# A nanobody against a FAS1-like dehydratase domain

The target is a FAS1-like dehydratase domain-containing protein from Actinomycetes: MSTDNADDHVVVVTGDPVTVTSEVVARFAESVGAPSGQAPATLAAALTAPVQRAVMEHPDLRIDLSRTLHTAQSSVHHRPIVVGDVLTATATVTGVRSARGGRMIGFDTVLRDPSGTAVQTLSSALLTAEVEG

The starting nanobody, numbered sequentially along its chain: QVQLQESGGGLVQAGGSLRLSCAVSGITFSKATMYWYRQAPGKQRELVAIISGLGATQYADSAKGRFTISRDNTKNTVYLQMDNLKPEDTAVYYCNALRGTGDYWGQGTQVTVSS

Co-folded model of the target and the binder:
């Protein structure tokens, strides 16, 4: 069933644009032990973390993070992240279902350049407890 | 094969309305997040509106209060209702879907708003 923004469980969050500088790439590569001059495969996770946190903390989803497990995460690399990229992350909730005494919540986070070209998609699934303590 | 086909563009006077449609095939439409982008001549493509599979919407500042994105999962179609159109809304409007490994774009439909 498709619904508008009136439903409490439907969430879209877009972050501020982030410029990928050579300094950012070098600092992140050093911290994870990657070859100098290359964007590490995990850089997208760092770039998307603020919007993913905003989804998980969104009041309409009513997620208690202390009672939540990541059950799945995957990624699609549409193209490499390169120095000079200006990337914006958008996270969307893709599904909310009752499951195993809780709710399973899926959301996708997409990094796009200014022209709208997708750079990377992170797909995440959470299981959050509904059991009252 | 995935196909996105926009329709509903045309010439309209300022203050008028248009409804764009984008028919989608070859993907599980009900799970896809759908986007409308637009591109004016000589300008970079820009986001207009987003609708998730569950119906969550977000709008660019230029579209808020004037445009409404919606979807009909039984017809595999996303819509953009555009009201109170202005000459600066003149652009080619593109439907976009991101699903699995694919970033899929339609061919675009021209909207021209005369003053």
């Amino acid at each position: 069933m498709s619904t508008d923004n009136a439903d409490d469980h439907v969430v879209v969050v877009t972050g501020d644009p982030v410029t990928v500088t050579s300094e950012v790439v070098a600092r992140f590569a050093e911290s994870v032990g990657a070859p100098s001059g290359q964007a590490p495969a995990t850089l997208a996770a760092a770039l998307t973390a603020p919007v993913q946190r905003a989804v998980m903390e969104h009041p309409d989803l009513r997620i208690d993070l202390s009672r939540t497990l990541h059950t799945a995460q995957s990624s699609v690399h549409h193209r490499p992240i390169v120095v000079g990229d200006v990337l914006t992350a958008t996270a969307t909730v893709t599904g909310v279902r009752s499951a195993r005494g809780g709710r399973m919540i899926g959301f996708d986070t997409v990094l796009r350049d200014p022209s709208g070209t997708a750079v990377q998609t992170l797909s995440s699934a959470l299981l959050t407890a509904e059991v009252e303590g | 094969q995935v196909q996105l086909q926009e329709s509903g563009g045309g010439l309209v006077q300022a203050g008028g309305s248009l409804r764009l449609s984008c028919a989608v095939s070859g993907i599980t439409f009900s799970k896809a997040t759908m986007y409308w982008y637009r591109q004016a001549p000589g300008k970079q493509r820009e986001l207009v509106a987003i609708i998730s599979g569950l119906g969550a919407t977000q709008y660019a500042d230029s579209a808020k209060g004037r445009f409404t994105i919606s979807r009909d999962n039984t017809k595999n179609t996303v819509y953009l209702q555009m009201d109170n159109l202005k000459p600066e809304d003149t652009a080619v409007y593109y439907c976009n879907a991101l699903r699995g490994t694919g970033d899929y774009w339609g061919q675009g439909t021209q909207v021209t708003v005369s003053s």

Every structure here is modelled, so read each effect on binding as a prediction rather than a measurement.

## CDR1 and CDR2 at the target's strands

Would mutating the binder's alanine 56 to arginine be a step backward? Yes, predicted binding worsens sharply. Ala56, in CDR2, rests against the target's Val10, Val11 and Val12, and with arginine the model cannot place the nanobody reliably. A long, charged side chain probably fits poorly against this nonpolar stretch.

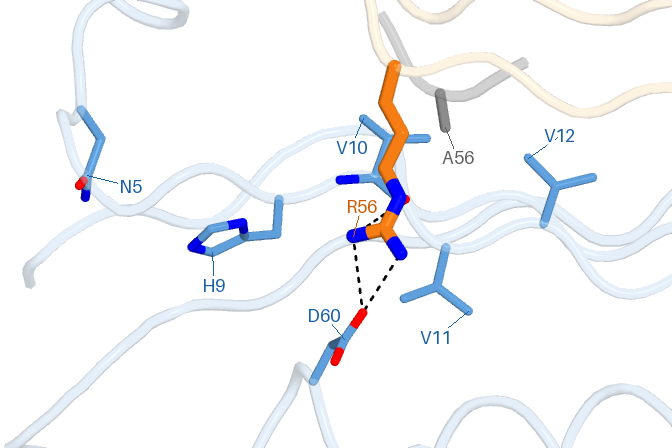
Alanine 56 to arginine near the target's Val10, Val11 and Val12, with the old side chain gray, the new one orange and target residues blue. The close-ups each come from a single predicted structure, whose polar contacts are dashed; some don't hold up in repeat predictions, and the text doesn't count them.

Is threonine 33 to isoleucine, in CDR1, positive, negative or null for affinity? Strongly negative, by prediction. Thr33 hydrogen-bonds to the target's Thr92, while the mutant has no dependable binding mode. Isoleucine lacks the hydroxyl and adds bulk, and either could be responsible.

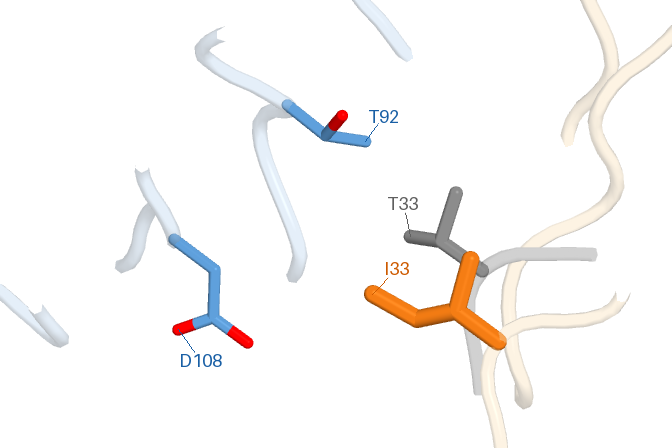
Threonine 33 to isoleucine, with the target's Thr92 and Asp108.

Does glycine 55 to serine, in CDR2, give better affinity than the parent has? No, the computed affinity is about equal. Both residues only graze the target's Val10. The binder's Gln58 gains a hydrogen bond to the backbone of target Val12, to no clear benefit, so we keep the starting design.

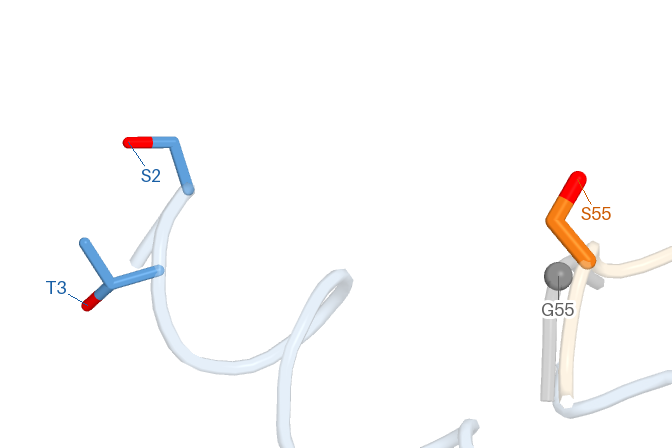
Glycine 55 to serine, with the target's Ser2 and Thr3.

Does a CDR2 mutant combining serine 52 to arginine, alanine 56 to tyrosine and glutamine 58 to phenylalanine bind more tightly? No, far less tightly in the model, which finds no convincing complex. In the parent, Ser52 lies against the target's Thr92, Ala56 meets the valines, and Gln58 touches Val12 and hydrogen-bonds to Thr14. All the replacements are larger, so crowding is plausible, but we cannot single one out.

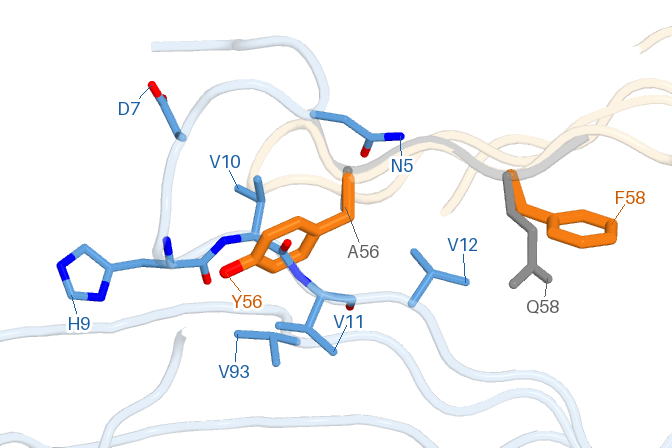
Alanine 56 to tyrosine and glutamine 58 to phenylalanine, laid onto the parent's pose near the target's Val10, Val11 and Val12.

Would leucine 54 to glutamine set the binder back? Yes, predicted binding falls steeply. Leu54, in CDR2, lies across the target's Val93, Thr94 and Gly95, and the mutant's placement is uncertain. Glutamine is similar in size but polar, which suggests that this patch favors leucine's hydrocarbon surface.

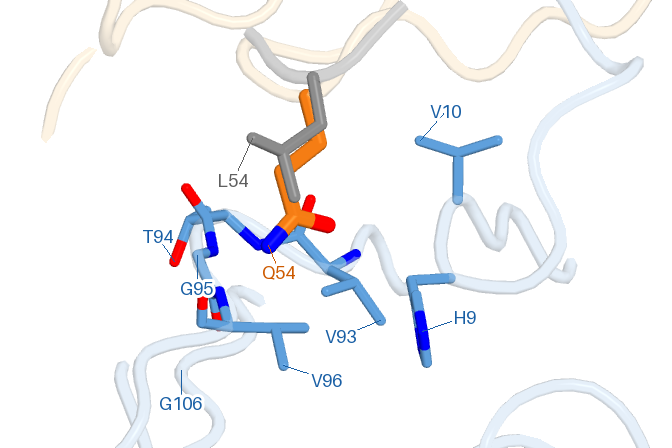
Leucine 54 to glutamine, laid onto the parent's pose near the target's Val93, Thr94 and Gly95.

## Across the three CDRs

How should we rate tyrosine 35 to glutamine, glutamine 58 to leucine and asparagine 96 to isoleucine together? Most likely very negative for predicted affinity. In the parent, Tyr35 of CDR1 leans on the target's Arg112, Asn96 of CDR3 hydrogen-bonds to that arginine, and Gln58 bonds to target Thr14. The mutant, which docks unreliably, gives up the ring and both of those amides, so the blame cannot be divided.

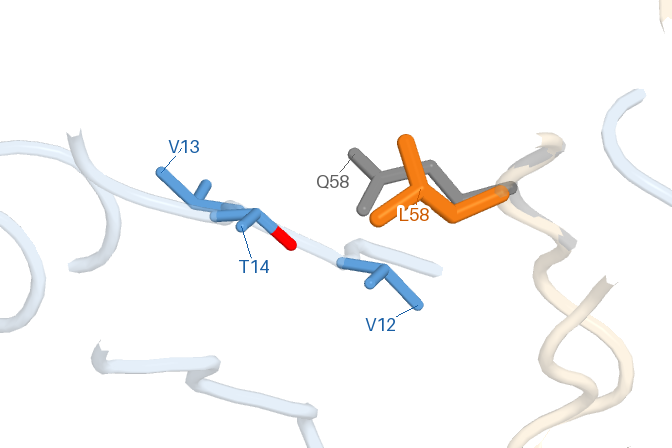
Glutamine 58 to leucine, laid onto the parent's pose beside the target's Val12, Val13 and Thr14.

Does affinity improve with threonine 33 to isoleucine, leucine 54 to serine and glycine 100 to glutamate? No, it is predicted to be much poorer, with no settled complex. Ile33 was already harmful alone, serine shrinks the side chain covering the target's Val93 to Gly95, and glutamate adds charge where Gly100 of CDR3 brushes target Val76. We learn little about the latter two separately.

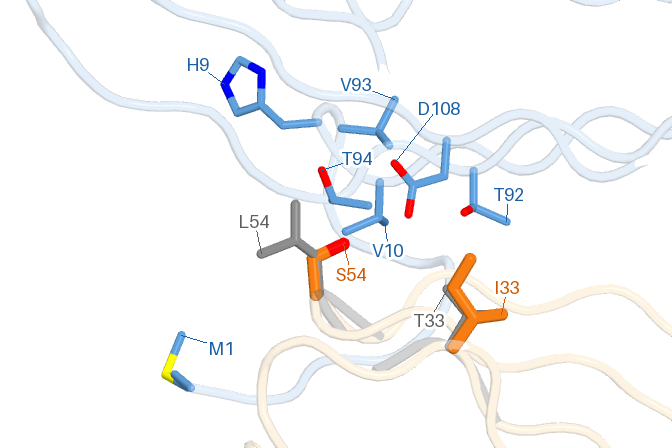
Leucine 54 to serine and threonine 33 to isoleucine, laid onto the parent's pose near the target's Thr92, Val93 and Thr94.

Does the mutant with tyrosine 35 to alanine, leucine 54 to isoleucine and glycine 100 to arginine hold the target more tightly? No, much less tightly by prediction, and its position is unresolved. Alanine removes the ring beside the target's Arg112, isoleucine moves the branch point facing its Val93 to Gly95, and arginine adds bulk near its Val76. Any of these might matter.

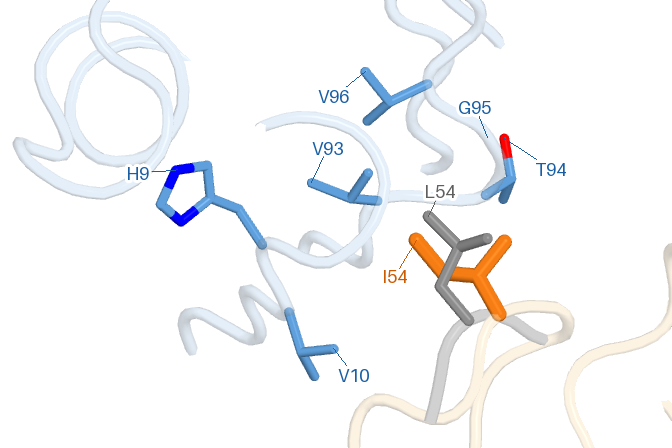
Leucine 54 to isoleucine, with the target's Val93, Thr94 and Gly95.

Would tyrosine 35 to glutamine, glycine 53 to leucine and alanine 56 to tryptophan be a step backward? Yes, a large one in the computed binding, with no trustworthy docking. Gly53, in CDR2, has no lasting target contact to lose. Removing the ring by the target's Arg112 or crowding its valines with tryptophan seems likelier to hurt, though no mutation is isolated.

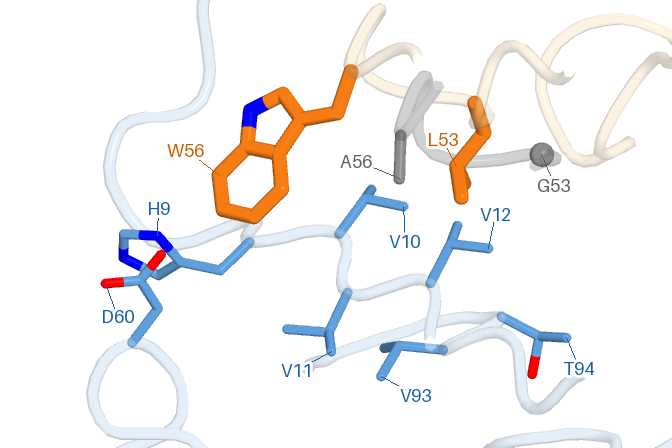
Alanine 56 to tryptophan and glycine 53 to leucine, near the target's Val10 to Val12, Val93 and Thr94.

Is glycine 53 to isoleucine, on its own, positive, negative or null? Positive for affinity, the model suggests. Where glycine made no steady contact, isoleucine reaches the target's Thr94. That added packing apparently outweighs losing the hydrogen bond between binder Thr33 and target Thr92. This mutant becomes the parent.

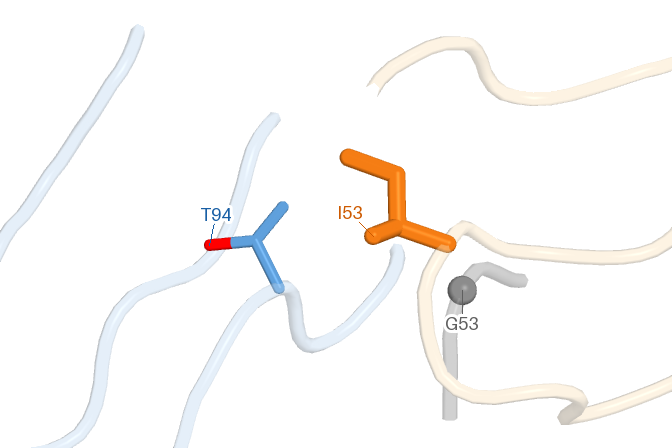
Glycine 53 to isoleucine, with the target's Thr94.

## CDR3 and CDR2 on either side of the site

Does leucine 98 to phenylalanine, in CDR3, give better affinity than this parent has? No, far poorer predicted affinity. Leu98 sits against the target's Val110 and Ala118, and the mutant cannot be placed with confidence. Both side chains are nonpolar, so the ring's size or shape is the likely trouble.

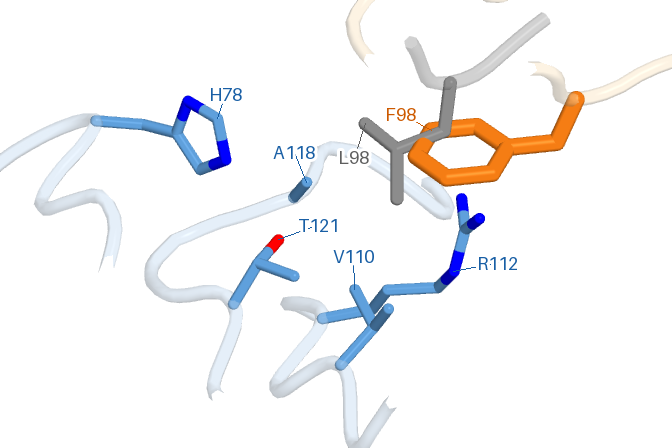
Leucine 98 to phenylalanine, with the target's Val110, Arg112, Ala118 and Thr121.

Does alanine 56 to arginine tighten binding now that the binder carries Ile53? No, modelled binding is much weaker. In this parent Ala56 rests only on the target's Val10, yet arginine again leaves no credible complex. There still seems to be little tolerance for so large a charged group.

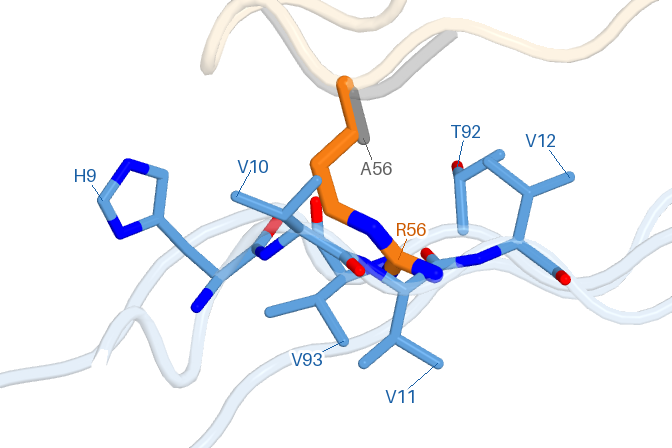
Alanine 56 to arginine, laid onto the parent's pose near the target's Val10, Val11 and Val12.

Would aspartate 103 to phenylalanine, in CDR3, be a setback? Yes, predicted binding worsens greatly. Asp103 forms a salt bridge with the target's Arg112, and both touches Ala118 and hydrogen-bonds to its backbone. Phenylalanine instead spreads over the target's Val110, Arg112, Thr117, Ala118 and Thr121, and the nanobody shifts.

The binder's framework Tyr37 gains contacts with target Arg112 and Ser115, while its Gln44, Ser52 and Leu54 lose their hold on Pro114, Thr92 and Val93 respectively. Extra packing appears to be a poor substitute for the charge pair.

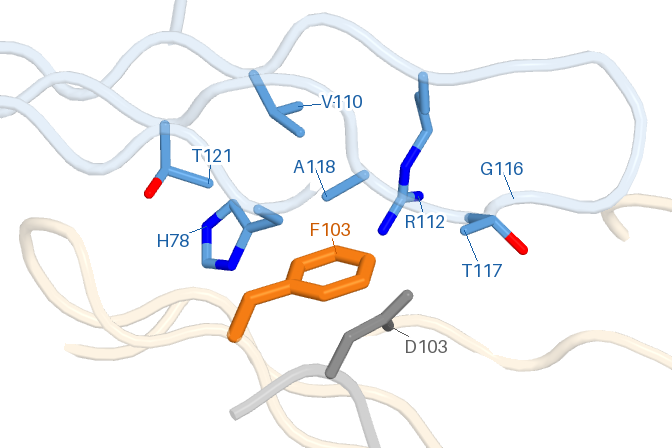
Aspartate 103 to phenylalanine, with the target's Val110, Arg112, Thr117, Ala118 and Thr121.

How should we rate leucine 98 to asparagine? Most likely positive for computed affinity. Leucine's packing against the target's Val110 and Ala118 gives way to a hydrogen bond with Thr121, and binder Tyr37 now meets target Ser115. The binder's Thr101 does leave target Val76, and Asp103 loses its bond to the Ala118 backbone. A compact polar residue seems to suit this spot, and Asn98 joins Ile53 in the new parent.

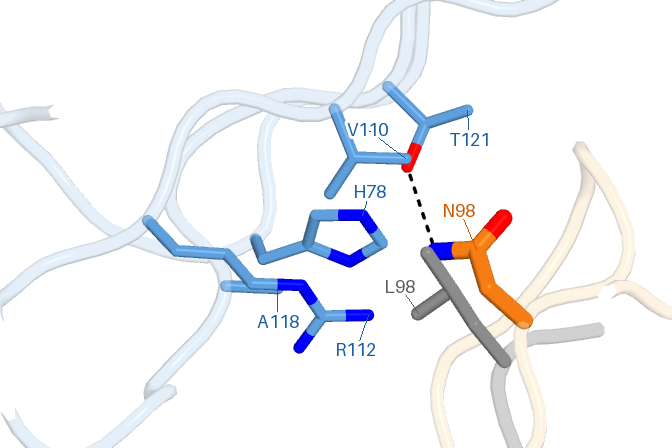
Leucine 98 to asparagine, with the target's Val110, Ala118 and Thr121.

## CDR2 and CDR1 along the sheet

Does alanine 56 to glycine give better affinity? No, about equal by prediction. Alanine's contact with the target's Val10 becomes a faint touch on Val10 and Val12, so the methyl group seems to contribute little. The parent stays.

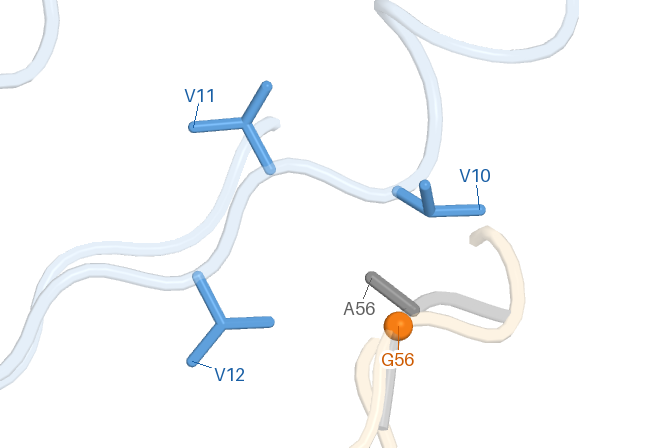
Alanine 56 to glycine, with the target's Val10, Val11 and Val12.

Does the glycine 55 to aspartate mutant bind more tightly? No, it is expected to bind far less tightly. Gly55 has no steady contact in this parent, aspartate just skims the target's Val10, and binder Tyr37 loses target Ser115. These small changes hardly explain the drop. Since serine was tolerated earlier, the charge may be at fault.

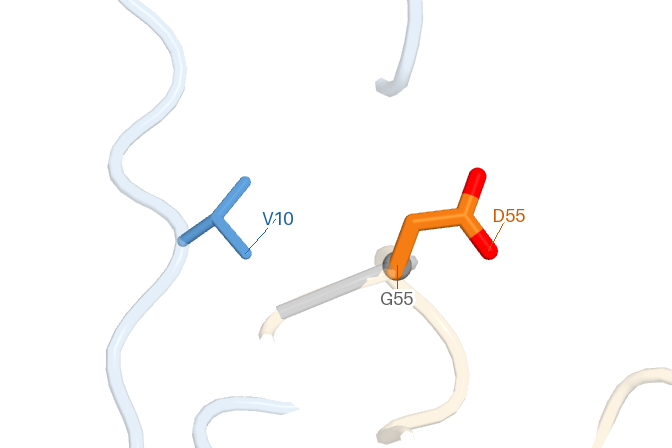
Glycine 55 to aspartate, with the target's Val10.

Would tyrosine 35 to tryptophan, isoleucine 53 back to glycine and alanine 56 to glycine be a step backward? No, a step forward in predicted binding, and we keep all three. Tyrosine leaned on the target's Arg112, whereas the broader tryptophan also covers Thr90 and Val110. Gly53 gives up target Thr94, and Gly56 only brushes Val10 and Val12.

Elsewhere, the binder's Thr33 settles against target Thr92, and its Gly100 backbone hydrogen-bonds to target Asp108. Binder Asn98 trades its Thr121 bond for contact with Val110, and Leu54 loses target Gly95. Tryptophan is a tempting explanation, but it was never tried alone.

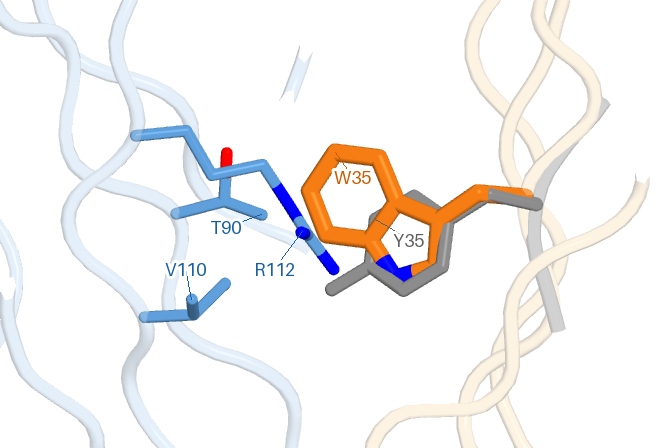
Tyrosine 35 to tryptophan, with the target's Thr90, Val110 and Arg112.

## The interface as a whole

That mutant is the best overall, with a confidently modelled interface and far better predicted binding than the start. It differs from the starting design by Trp35, Gly56 and Asn98: QVQLQESGGGLVQAGGSLRLSCAVSGITFSKATMWWYRQAPGKQRELVAIISGLGGTQYADSAKGRFTISRDNTKNTVYLQMDNLKPEDTAVYYCNANRGTGDYWGQGTQVTVSS

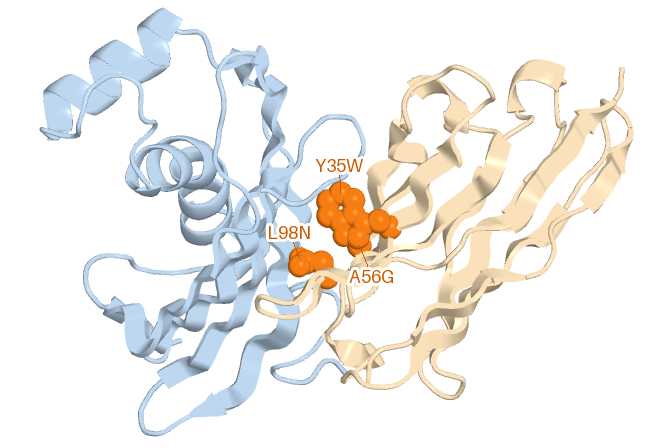
The final complex, with the target pale blue, the binder pale orange and the side chains that differ from the start as orange spheres.

So what does this target want? The predictions favor a binder that surrounds its Arg112, with Asp103 supplying a salt bridge, Asn96 a hydrogen bond and position 35 an aromatic ring, tryptophan in the best design. At nearby position 98 they prefer compact, polar asparagine. The framework's Tyr37, Gln44, Arg45 and Trp105 meet the target's loop at Ser115 and Gly116.

Along the strands, they favor Thr33 against the target's Thr92, nonpolar Leu54 over Val93 and Thr94, and alanine or glycine at binder position 56. The best design also keeps Gln58 bonded to target Val12 and Thr14, while binder position 53 can be glycine or isoleucine, depending on context.

On the binder, the predictions argue against bulk at 56, isoleucine at 33, glutamine at 54, aspartate at 55, phenylalanine at 98, and trading the charge at 103 for nonpolar contact.